The target was a bacterial DUF4160 domain-containing protein, possibly just one domain of it, with this sequence: MPTICQFHGIIIVMYLRNKEHNPPHVHAITQDFEAPFLLATGEIMEGVFPPKAKTMVKKFILKYQRELEEMWETEHYKKLPLID

The starting design was a 90-residue helical minibinder: SKEEENRRIAEKLKNEIIKKYPQYKSQFEEIERMGFSLEDKAYIIAELHSLIYGYSPEANKLFPGGEPKASPEARKLARKYLQEILREMQ

A model of the two together, with the target as the first chain:
Amino acid sequence: MPTICQFHGIIIVMYLRNKEHNPPHVHAITQDFEAPFLLATGEIMEGVFPPKAKTMVKKFILKYQRELEEMWETEHYKKLPLID
Amino acid sequence: SKEEENRRIAEKLKNEIIKKYPQYKSQFEEIERMGFSLEDKAYIIAELHSLIYGYSPEANKLFPGGEPKASPEARKLARKYLQEILREMQ
Repeated sequence: MPTICQFHGIIIVMYLRNKEHNPPHVHAITQDFEAPFLLATGEIMEGVFPPKAKTMVKKFILKYQRELEEMWETEHYKKLPLID
Repeated sequence: SKEEENRRIAEKLKNEIIKKYPQYKSQFEEIERMGFSLEDKAYIIAELHSLIYGYSPEANKLFPGGEPKASPEARKLARKYLQEILREMQ
């Protein structure tokens, strides 16, 4: 369960994939919320997340979409740079 | 056994956390008193370890099926400690 990035009090984690059960995704974790976000769109998959934090997570996913999808497929994880 | 291996891995990761952040020795003693399952304790430890060290193939062995099924209580406690460590990393 590597931490991929952290920014503005948000921690991004990619759990070890199970190809048969979930589309490619990451979890975003704050003090009060945790939710899965789809790599393909940057959209929340389920649950509740603060609107400004949701926008930041989407921006991060879309900026690093290729890298995130590669990590999901290969399980060769690396920490990504912070976003602005 | 698988359970024994998981306990050994979790203990190793816990000790690595304490080495970097000694105050967490007492926090892990508190976790033992709270009666969390092995899976819940392993989740808390692995999340903290991953934030501190980034990637650990050994931590992934604790959750080979993907997303952890930790209790809401364990997840809440992990989020608390994650935020504390994140502040200290600054």

The site combined hydrophobic strand residues on the target (Ile11, Val13, Ile29) with polar ones (Gln6, His25, His27, Glu34). Around them lay the N-terminal Met1 to Thr3 and loops bearing Tyr15 to Asn18, Thr30 and Gln31, and Tyr77 and Lys79. The binder faced this surface with helices 3, 4 and 5 and the loops between them.

All structures and outcomes here came from prediction, with nothing measured. Each mutant was compared with the template, the best design up to that point.

## Mutant 1

Glu47 to Asp, Glu67 to Ala and Arg79 to Lys gave far worse predicted binding than the starting design, which remained the template. No reliable complex emerged. Binder Glu47, in helix 3, had packed on target Met1 and hydrogen-bonded to Tyr15, while loop residue Glu67 had bonded to target His27. Binder Arg79, in helix 5, had lain against target Ile29 and Gln31. All three replacements shortened a side chain, so lost reach was a plausible cause.

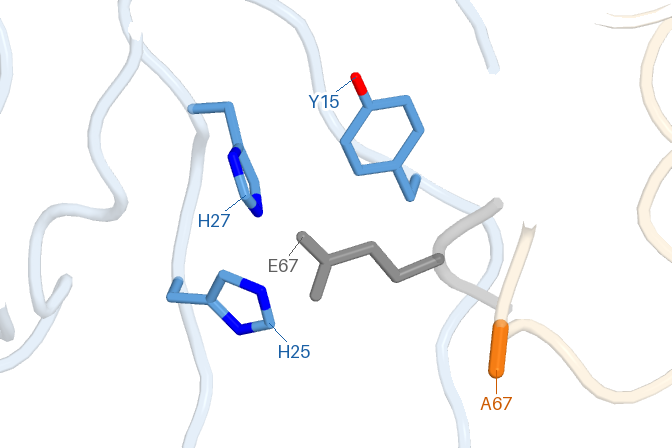
Binder Glu67 to Ala, laid onto the earlier design's pose near target Tyr15, His25 and His27, with the old side chain gray, the new one orange and target residues blue. Each close-up shows one of several predicted models, with close polar atoms joined by dashes; the description keeps to bonds found in a majority of the models.

## Mutant 2

With Glu47 to Met, Asn60 to Asp and Glu84 to Ile, the binder was predicted to hold the target more firmly, and it became the template. Met47 gave up the hydrogen bond to target Tyr15 but packed on both Met1 and Val13, greasy neighbors suited to a flexible nonpolar chain. In helix 4, Asp60 traded a bond to the target's Met1 backbone for packing on Leu16 and a salt bridge with Arg17. Position 84 made no lasting contact either way. Both the packing and the charge pairing could have helped.

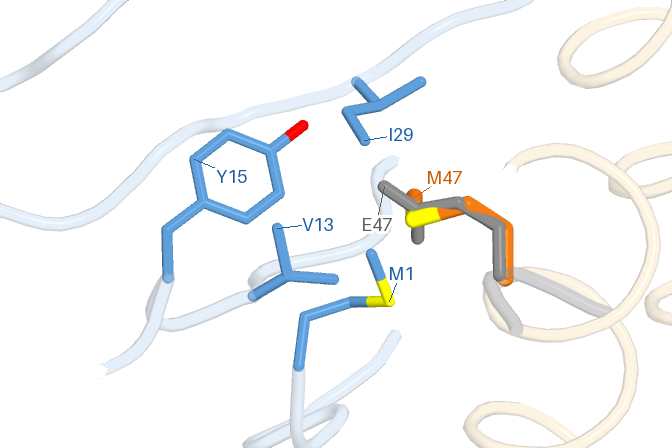
Binder Glu47 to Met, with target Met1, Val13, Tyr15 and Ile29.

## Mutant 3

Ser50 to Ala, Phe63 to Leu and Leu82 to Tyr brought a steep decline in predicted affinity and were dropped. The binder could no longer be placed with confidence. Its Ser50, in helix 3, had hydrogen-bonded to target Met1 and Thr3, and alanine lacks the hydroxyl for such side-chain bonds. Binder Phe63 had rested on target Met1, and Leu82 on Ile11, where tyrosine may have been too bulky.

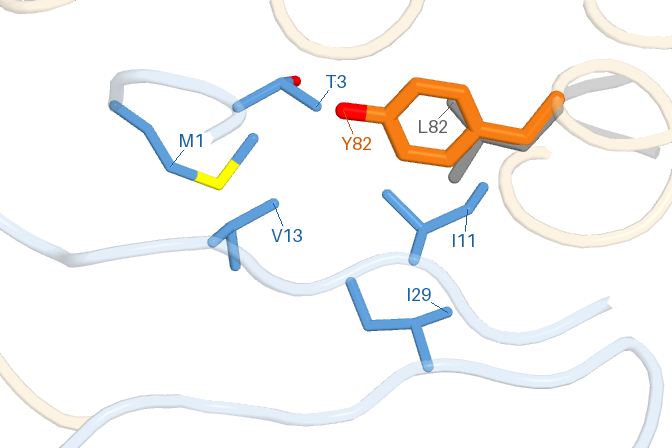
Binder Leu82 to Tyr, with target Met1, Thr3, Ile11, Val13 and Ile29.

## Mutant 4

Computed affinity following Ala46 to Met, Met47 to Trp and Tyr55 to Phe turned out far lower, so the template stood. No dependable pose was found. Binder Ala46 and Met47 both sat by target Met1, and enlarging them together may have crowded it. The loop's Tyr55 had packed on target Pro2, Leu16 and Tyr77, and phenylalanine removed only its hydroxyl.

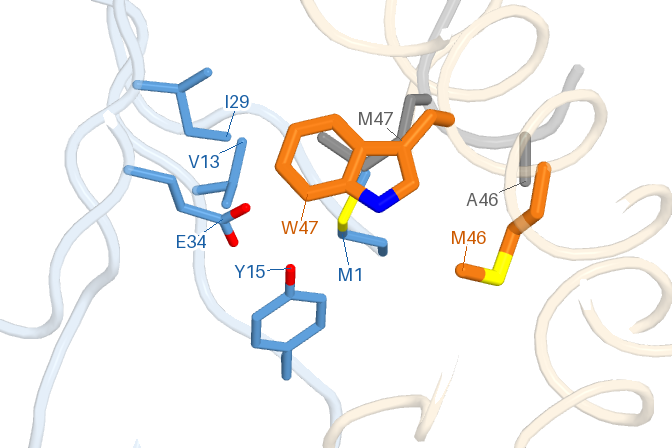
Binder Met47 to Trp and Ala46 to Met, with target Met1, Val13, Tyr15 and Ile29.

## Mutant 5

The next mutant combined Met47 to Phe, Leu51 to Gln and Lys80 to Arg. Predicted affinity worsened sharply, and it was set aside. Without a trustworthy pose, only the old contacts offered clues. A rigid ring may have fitted target Met1 and Val13 less well than methionine did, and glutamine put a polar group where binder Leu51, in helix 3, had covered target Gln6 and Ile11. Binder Lys80 had made no stable contact.

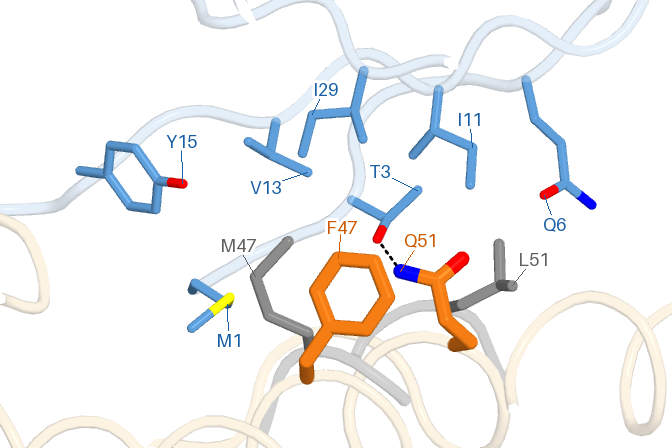
Binder Leu51 to Gln and Met47 to Phe, with target Met1, Gln6, Ile11 and Val13.

## Mutant 6

Against the template, Leu51 to Ala, Asp60 to Glu and Met89 to Phe were predicted to bind far worse and were not kept. The complex was too uncertain to inspect. Alanine could still offer the backbone that had bonded to target Thr3 and Lys79, but little of leucine's cover for Ile11. Glu60 retained the charge that had paired with target Arg17, on a longer chain, and binder Met89 had only grazed the target.

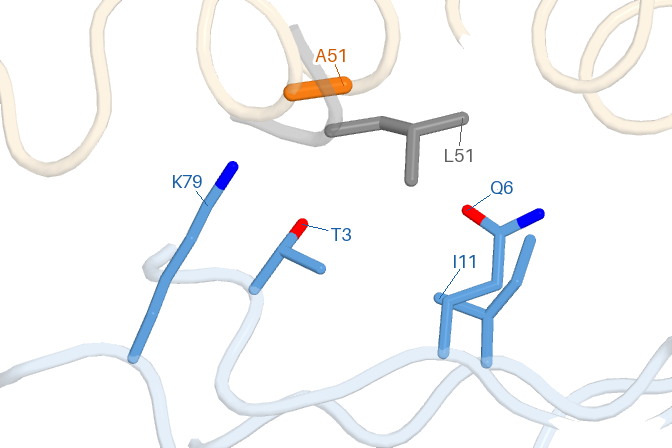
Binder Leu51 to Ala, with target Thr3, Gln6, Ile11 and Lys79.

## Mutant 7

With Pro64 to Gly, Arg79 to Leu and Gln83 to Ile, the modelled grip was much weaker, and the template stayed. No convincing pose formed. Binder Arg79 had packed along target Ile29, Gln31 and Asp32 and bonded to the Gln31 backbone, while Gln83, a helical turn away, had bonded to the backbone of target Gly9. Neither new side chain could hydrogen-bond. Glycine may also have loosened the binder loop near target Arg17.

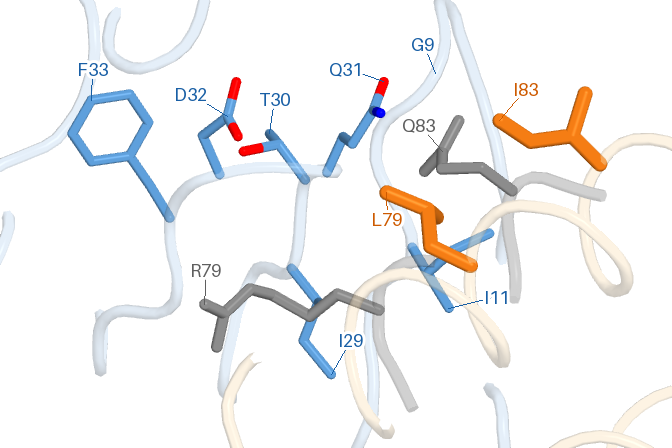
Binder Arg79 to Leu and Gln83 to Ile, with target Gly9, Ile11, Ile29, Gln31 and Asp32.

## Mutant 8

Tyr43 to Phe, Tyr55 to Asp and Arg79 to Ala produced a large decline in expected affinity and were discarded. Phe43, in helix 3, lacked the hydroxyl that had bonded to target Tyr15. Asp55 merely brushed target Met1 and Tyr77, and Ala79 scarcely reached Ile29 and Thr30. Binder Ser50 also lost its bonds to target Thr3. Binder Glu67 gained bonds to target His25 and His27, apparently too little to offset such widespread losses.

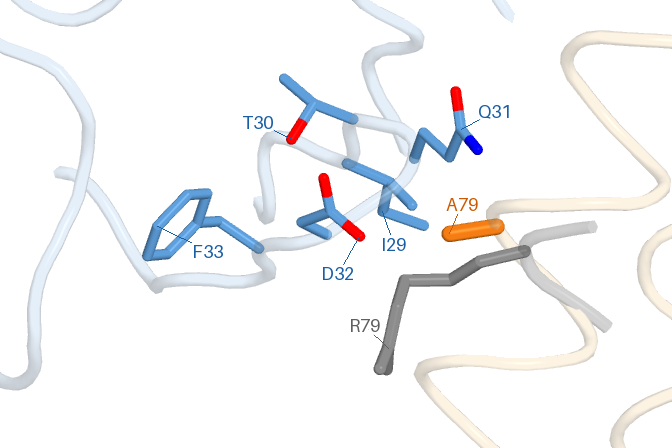
Binder Arg79 to Ala, with target Ile29, Thr30, Gln31 and Asp32.

## Mutant 9

Predicted affinity following Phe63 to Val alone was lower, so phenylalanine was retained. Both side chains packed on target Met1 from the loop after helix 4, and the contacts therefore did not explain the drop. Perhaps the small, branched valine covered the methionine less fully than a flat ring.

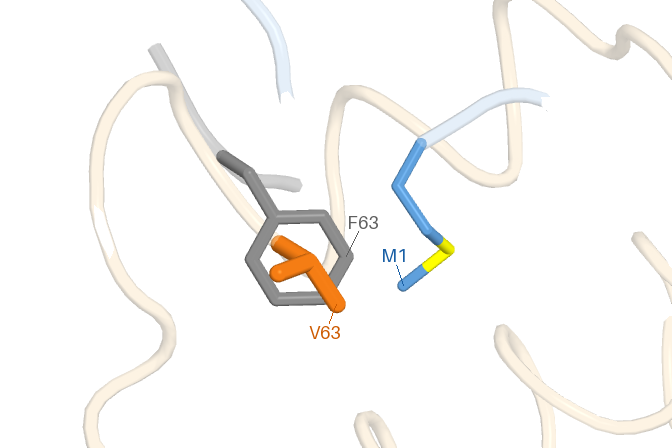
Binder Phe63 to Val, with target Met1.

## Mutant 10

This mutant carried Leu51 to Ile, Phe63 to Tyr and Pro68 to Ser. Computed affinity worsened greatly, and none was adopted. The changes looked modest, yet no credible pose remained. Isoleucine branches closer to the backbone, which may have spoiled the fit against target Gln6 and Ile11. Tyrosine added a hydroxyl near target Met1, and serine removed a loop-stiffening ring that had packed on Met1 and Tyr15.

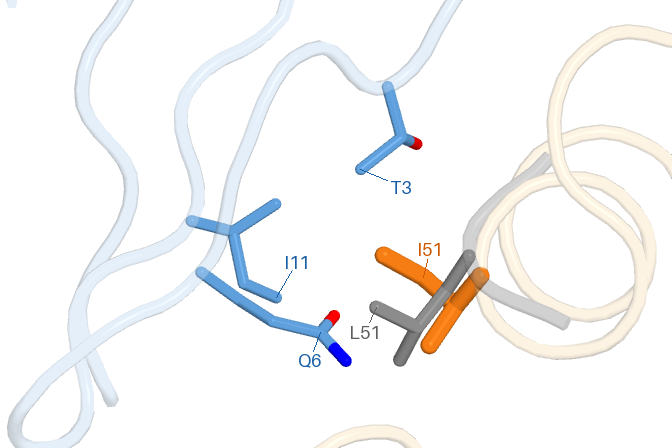
Binder Leu51 to Ile, with target Thr3, Gln6 and Ile11.

## Mutant 11

Compared with the template, Phe63 to Trp, Glu67 to Gln and Leu82 to Ile were far worse in predicted binding and went no further. Gln67 still packed on target Tyr15 and removed a negative charge near target Glu34, which in principle should have helped. However, Trp63 made no consistent contact with target Met1, and although Ile82 kept touching target Ile11, binder Leu51 no longer did. Disturbed hydrophobic packing probably outweighed any electrostatic relief.

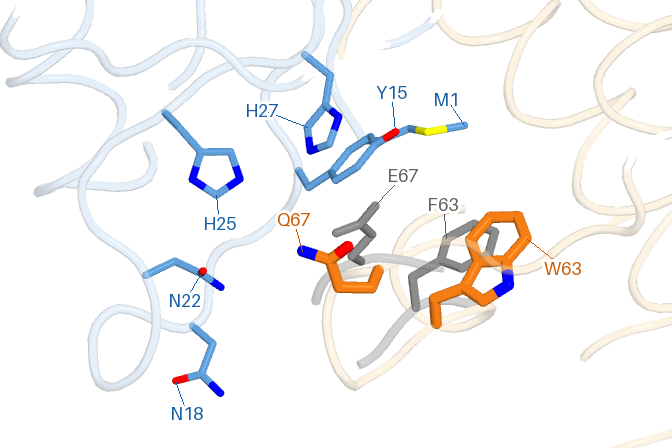
Binder Glu67 to Gln and Phe63 to Trp, with target Met1, Tyr15, Asn18, His25 and His27.

## Mutant 12

With Met47 to Glu, Leu82 to Phe and Arg87 to Ala, the binder was expected to hold far less firmly, leaving the template in place. Its position on the target became uncertain. Glutamate returned a charge to target Met1 and Val13, but the starting design had tolerated that, and binder Arg87 had no regular target partner. This cast suspicion on a ring at 82 crowding target Ile11, as in mutant 3, though neither mutant isolated it.

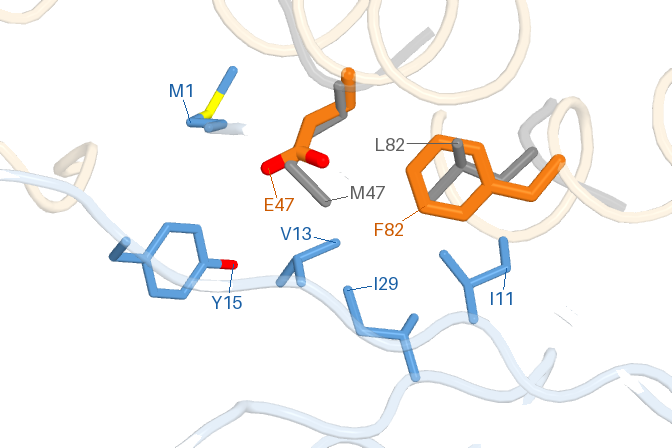
Binder Met47 to Glu and Leu82 to Phe, with target Met1, Ile11, Val13 and Ile29.

## Mutant 13

Ile18 to Leu made no clear departure from the template in predicted affinity and was not carried forward. The position lay in binder helix 1, and neither side chain engaged the target. A similar hydrophobic residue away from the interface presumably changed little.

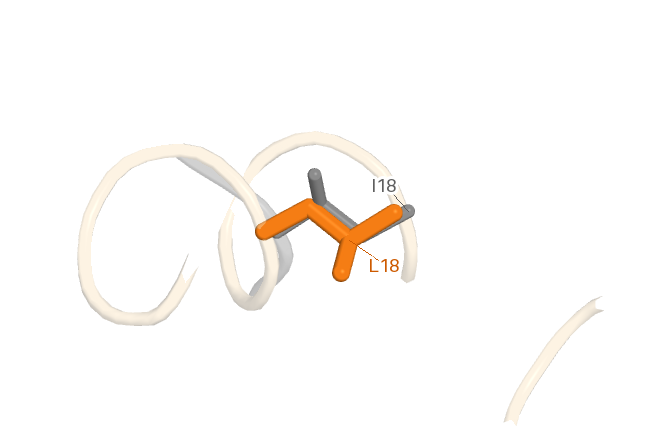
Binder Ile18 to Leu, with no target residue near enough to draw.

## Mutant 14

Modelled affinity following Ala42 to Ser turned out higher, making this the new template. Neither residue at this helix 3 position held a contact with the target, so the effect appeared indirect. Binder Gly66 gained backbone-to-backbone hydrogen bonds with target Leu16 and Arg17, and Glu67 bonded to target Asn18. Glu67 stopped packing on target Tyr15, and binder Ser50 lost its backbone bond to Thr3. The binder loop may have seated better, but how serine caused that was unclear.

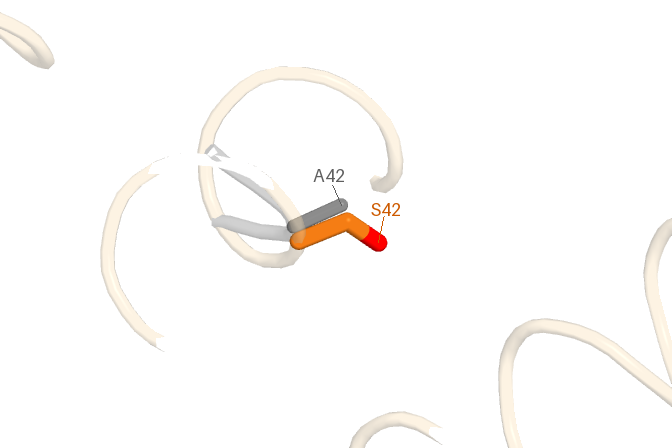
Binder Ala42 to Ser, with no target residue within drawing range.

## Mutant 15

Next came Ala10 to Leu, Arg75 to Gln and Gln83 to Met. Predicted affinity improved, and all three entered the template. Met83 gave up glutamine's bond to the target Gly9 backbone but packed on Ile11 and Thr30 as well as Gln31. Gln75, also in helix 5, lost the salt bridge with target Glu34, and position 10 stayed clear of the target. Broader packing at 83 was the likeliest benefit, although it was not tested separately.

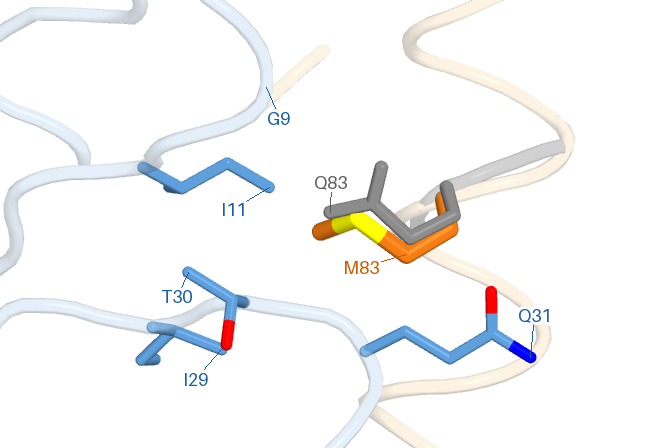
Binder Gln83 to Met, with target Gly9, Ile11, Thr30 and Gln31.

## Mutant 16

Set against the new template, Met83 to Asp alone gave far worse predicted binding, so methionine stayed. Aspartate lost target Ile11 and Thr30 and only skimmed Gln31, suggesting that a short, charged chain suited this patch poorly. The effects spread: binder Tyr43 lost its bond to target Tyr15, Met47 left Val13, and Asp60 parted from Arg17. Contacts regained by binder Ser50, Glu67 and Pro68 evidently did not compensate.

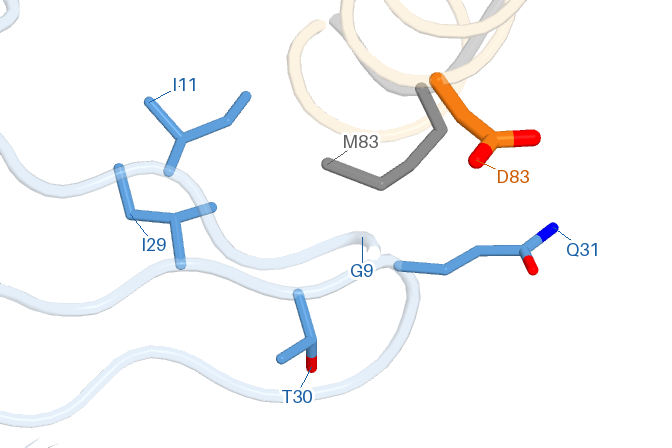
Binder Met83 to Asp, with target Ile11, Thr30 and Gln31.

## Mutant 17

With Met89 to Leu, the binder was predicted to hold less firmly, and the replacement was dropped. At the end of helix 5, methionine had lightly touched target Gln6 and Lys79, whereas leucine grazed only Gln6. Shorter reach may have mattered, but such faint contacts explained little.

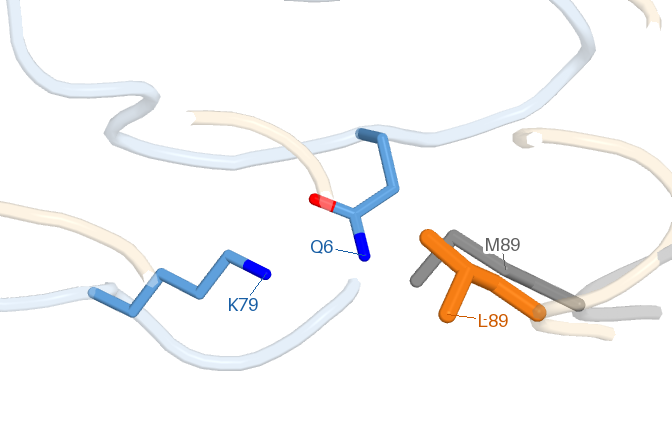
Binder Met89 to Leu, with target Gln6 and Lys79.

## Mutant 18

Tyr55 to Asn, Glu67 to Gly and Met83 to Leu caused a large fall in computed affinity, and the template was kept. No reliable pose survived. Asparagine removed the ring that had packed on target Pro2 and Tyr77, and glycine removed the side chain from a residue bonded to target Asn18, His25 and His27. Leucine may also have fitted target Ile11 and Thr30 differently. The separate costs could not be untangled.

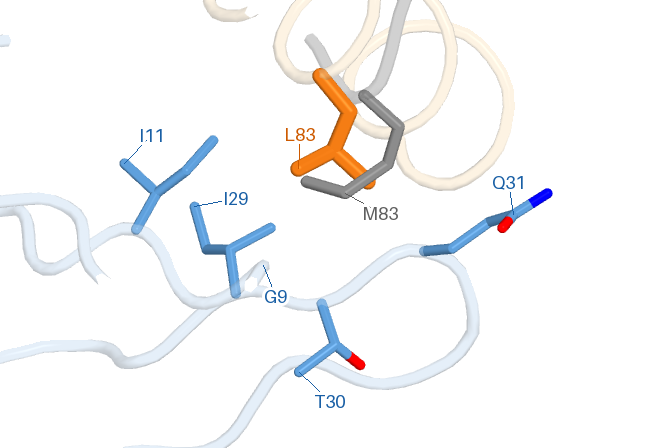
Binder Met83 to Leu, with target Ile11, Thr30 and Gln31.

## The resulting design

The best design was mutant 15, carrying Ala10 to Leu, Ala42 to Ser, Glu47 to Met, Asn60 to Asp, Arg75 to Gln, Gln83 to Met and Glu84 to Ile. Its interface was modelled confidently, and its predicted binding was far better than the start's: SKEEENRRILEKLKNEIIKKYPQYKSQFEEIERMGFSLEDKSYIIAMLHSLIYGYSPEADKLFPGGEPKASPEAQKLARKYLMIILREMQ

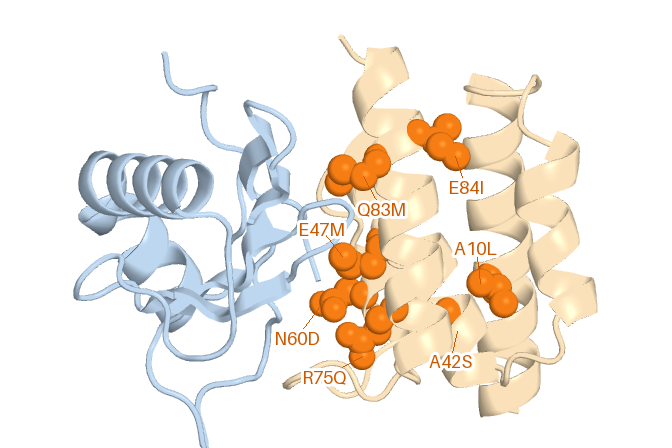
The whole final complex, with the target pale blue, the binder pale orange and side chains that differ from the start as orange spheres.

## What the target favored

The predictions favored close-fitting nonpolar cover of two target patches. Around target Met1 and Val13, that meant a small Ala46, a flexible Met47 and the ring of Phe63. Around target Ile11, it meant Leu51, Leu82, Met83 and Leu86. Binder Tyr55 and Pro68 added ring packing on target Pro2 and Tyr77, and on Tyr15, respectively.

Polar groups were favored where they had specific partners: binder Ser50 with target Met1 and Thr3, Tyr43 with Tyr15, Asp60 with Arg17, Glu67 with Asn18, His25 and His27, and the long Arg79 with the Gln31 backbone. Ser42 helped, apparently indirectly, as binder Gly66 paired with the target backbone. The salt bridge to target Glu34 could be given up.

The clearest things to avoid in these predictions were aspartate at binder position 83 and, less severely, valine at 63 and leucine at 89. Aromatic rings at 47 or 82, replacements for Leu51, and shorter side chains at 55, 67 or 79 also accompanied large predicted losses, but always alongside other changes, so those warnings were less certain.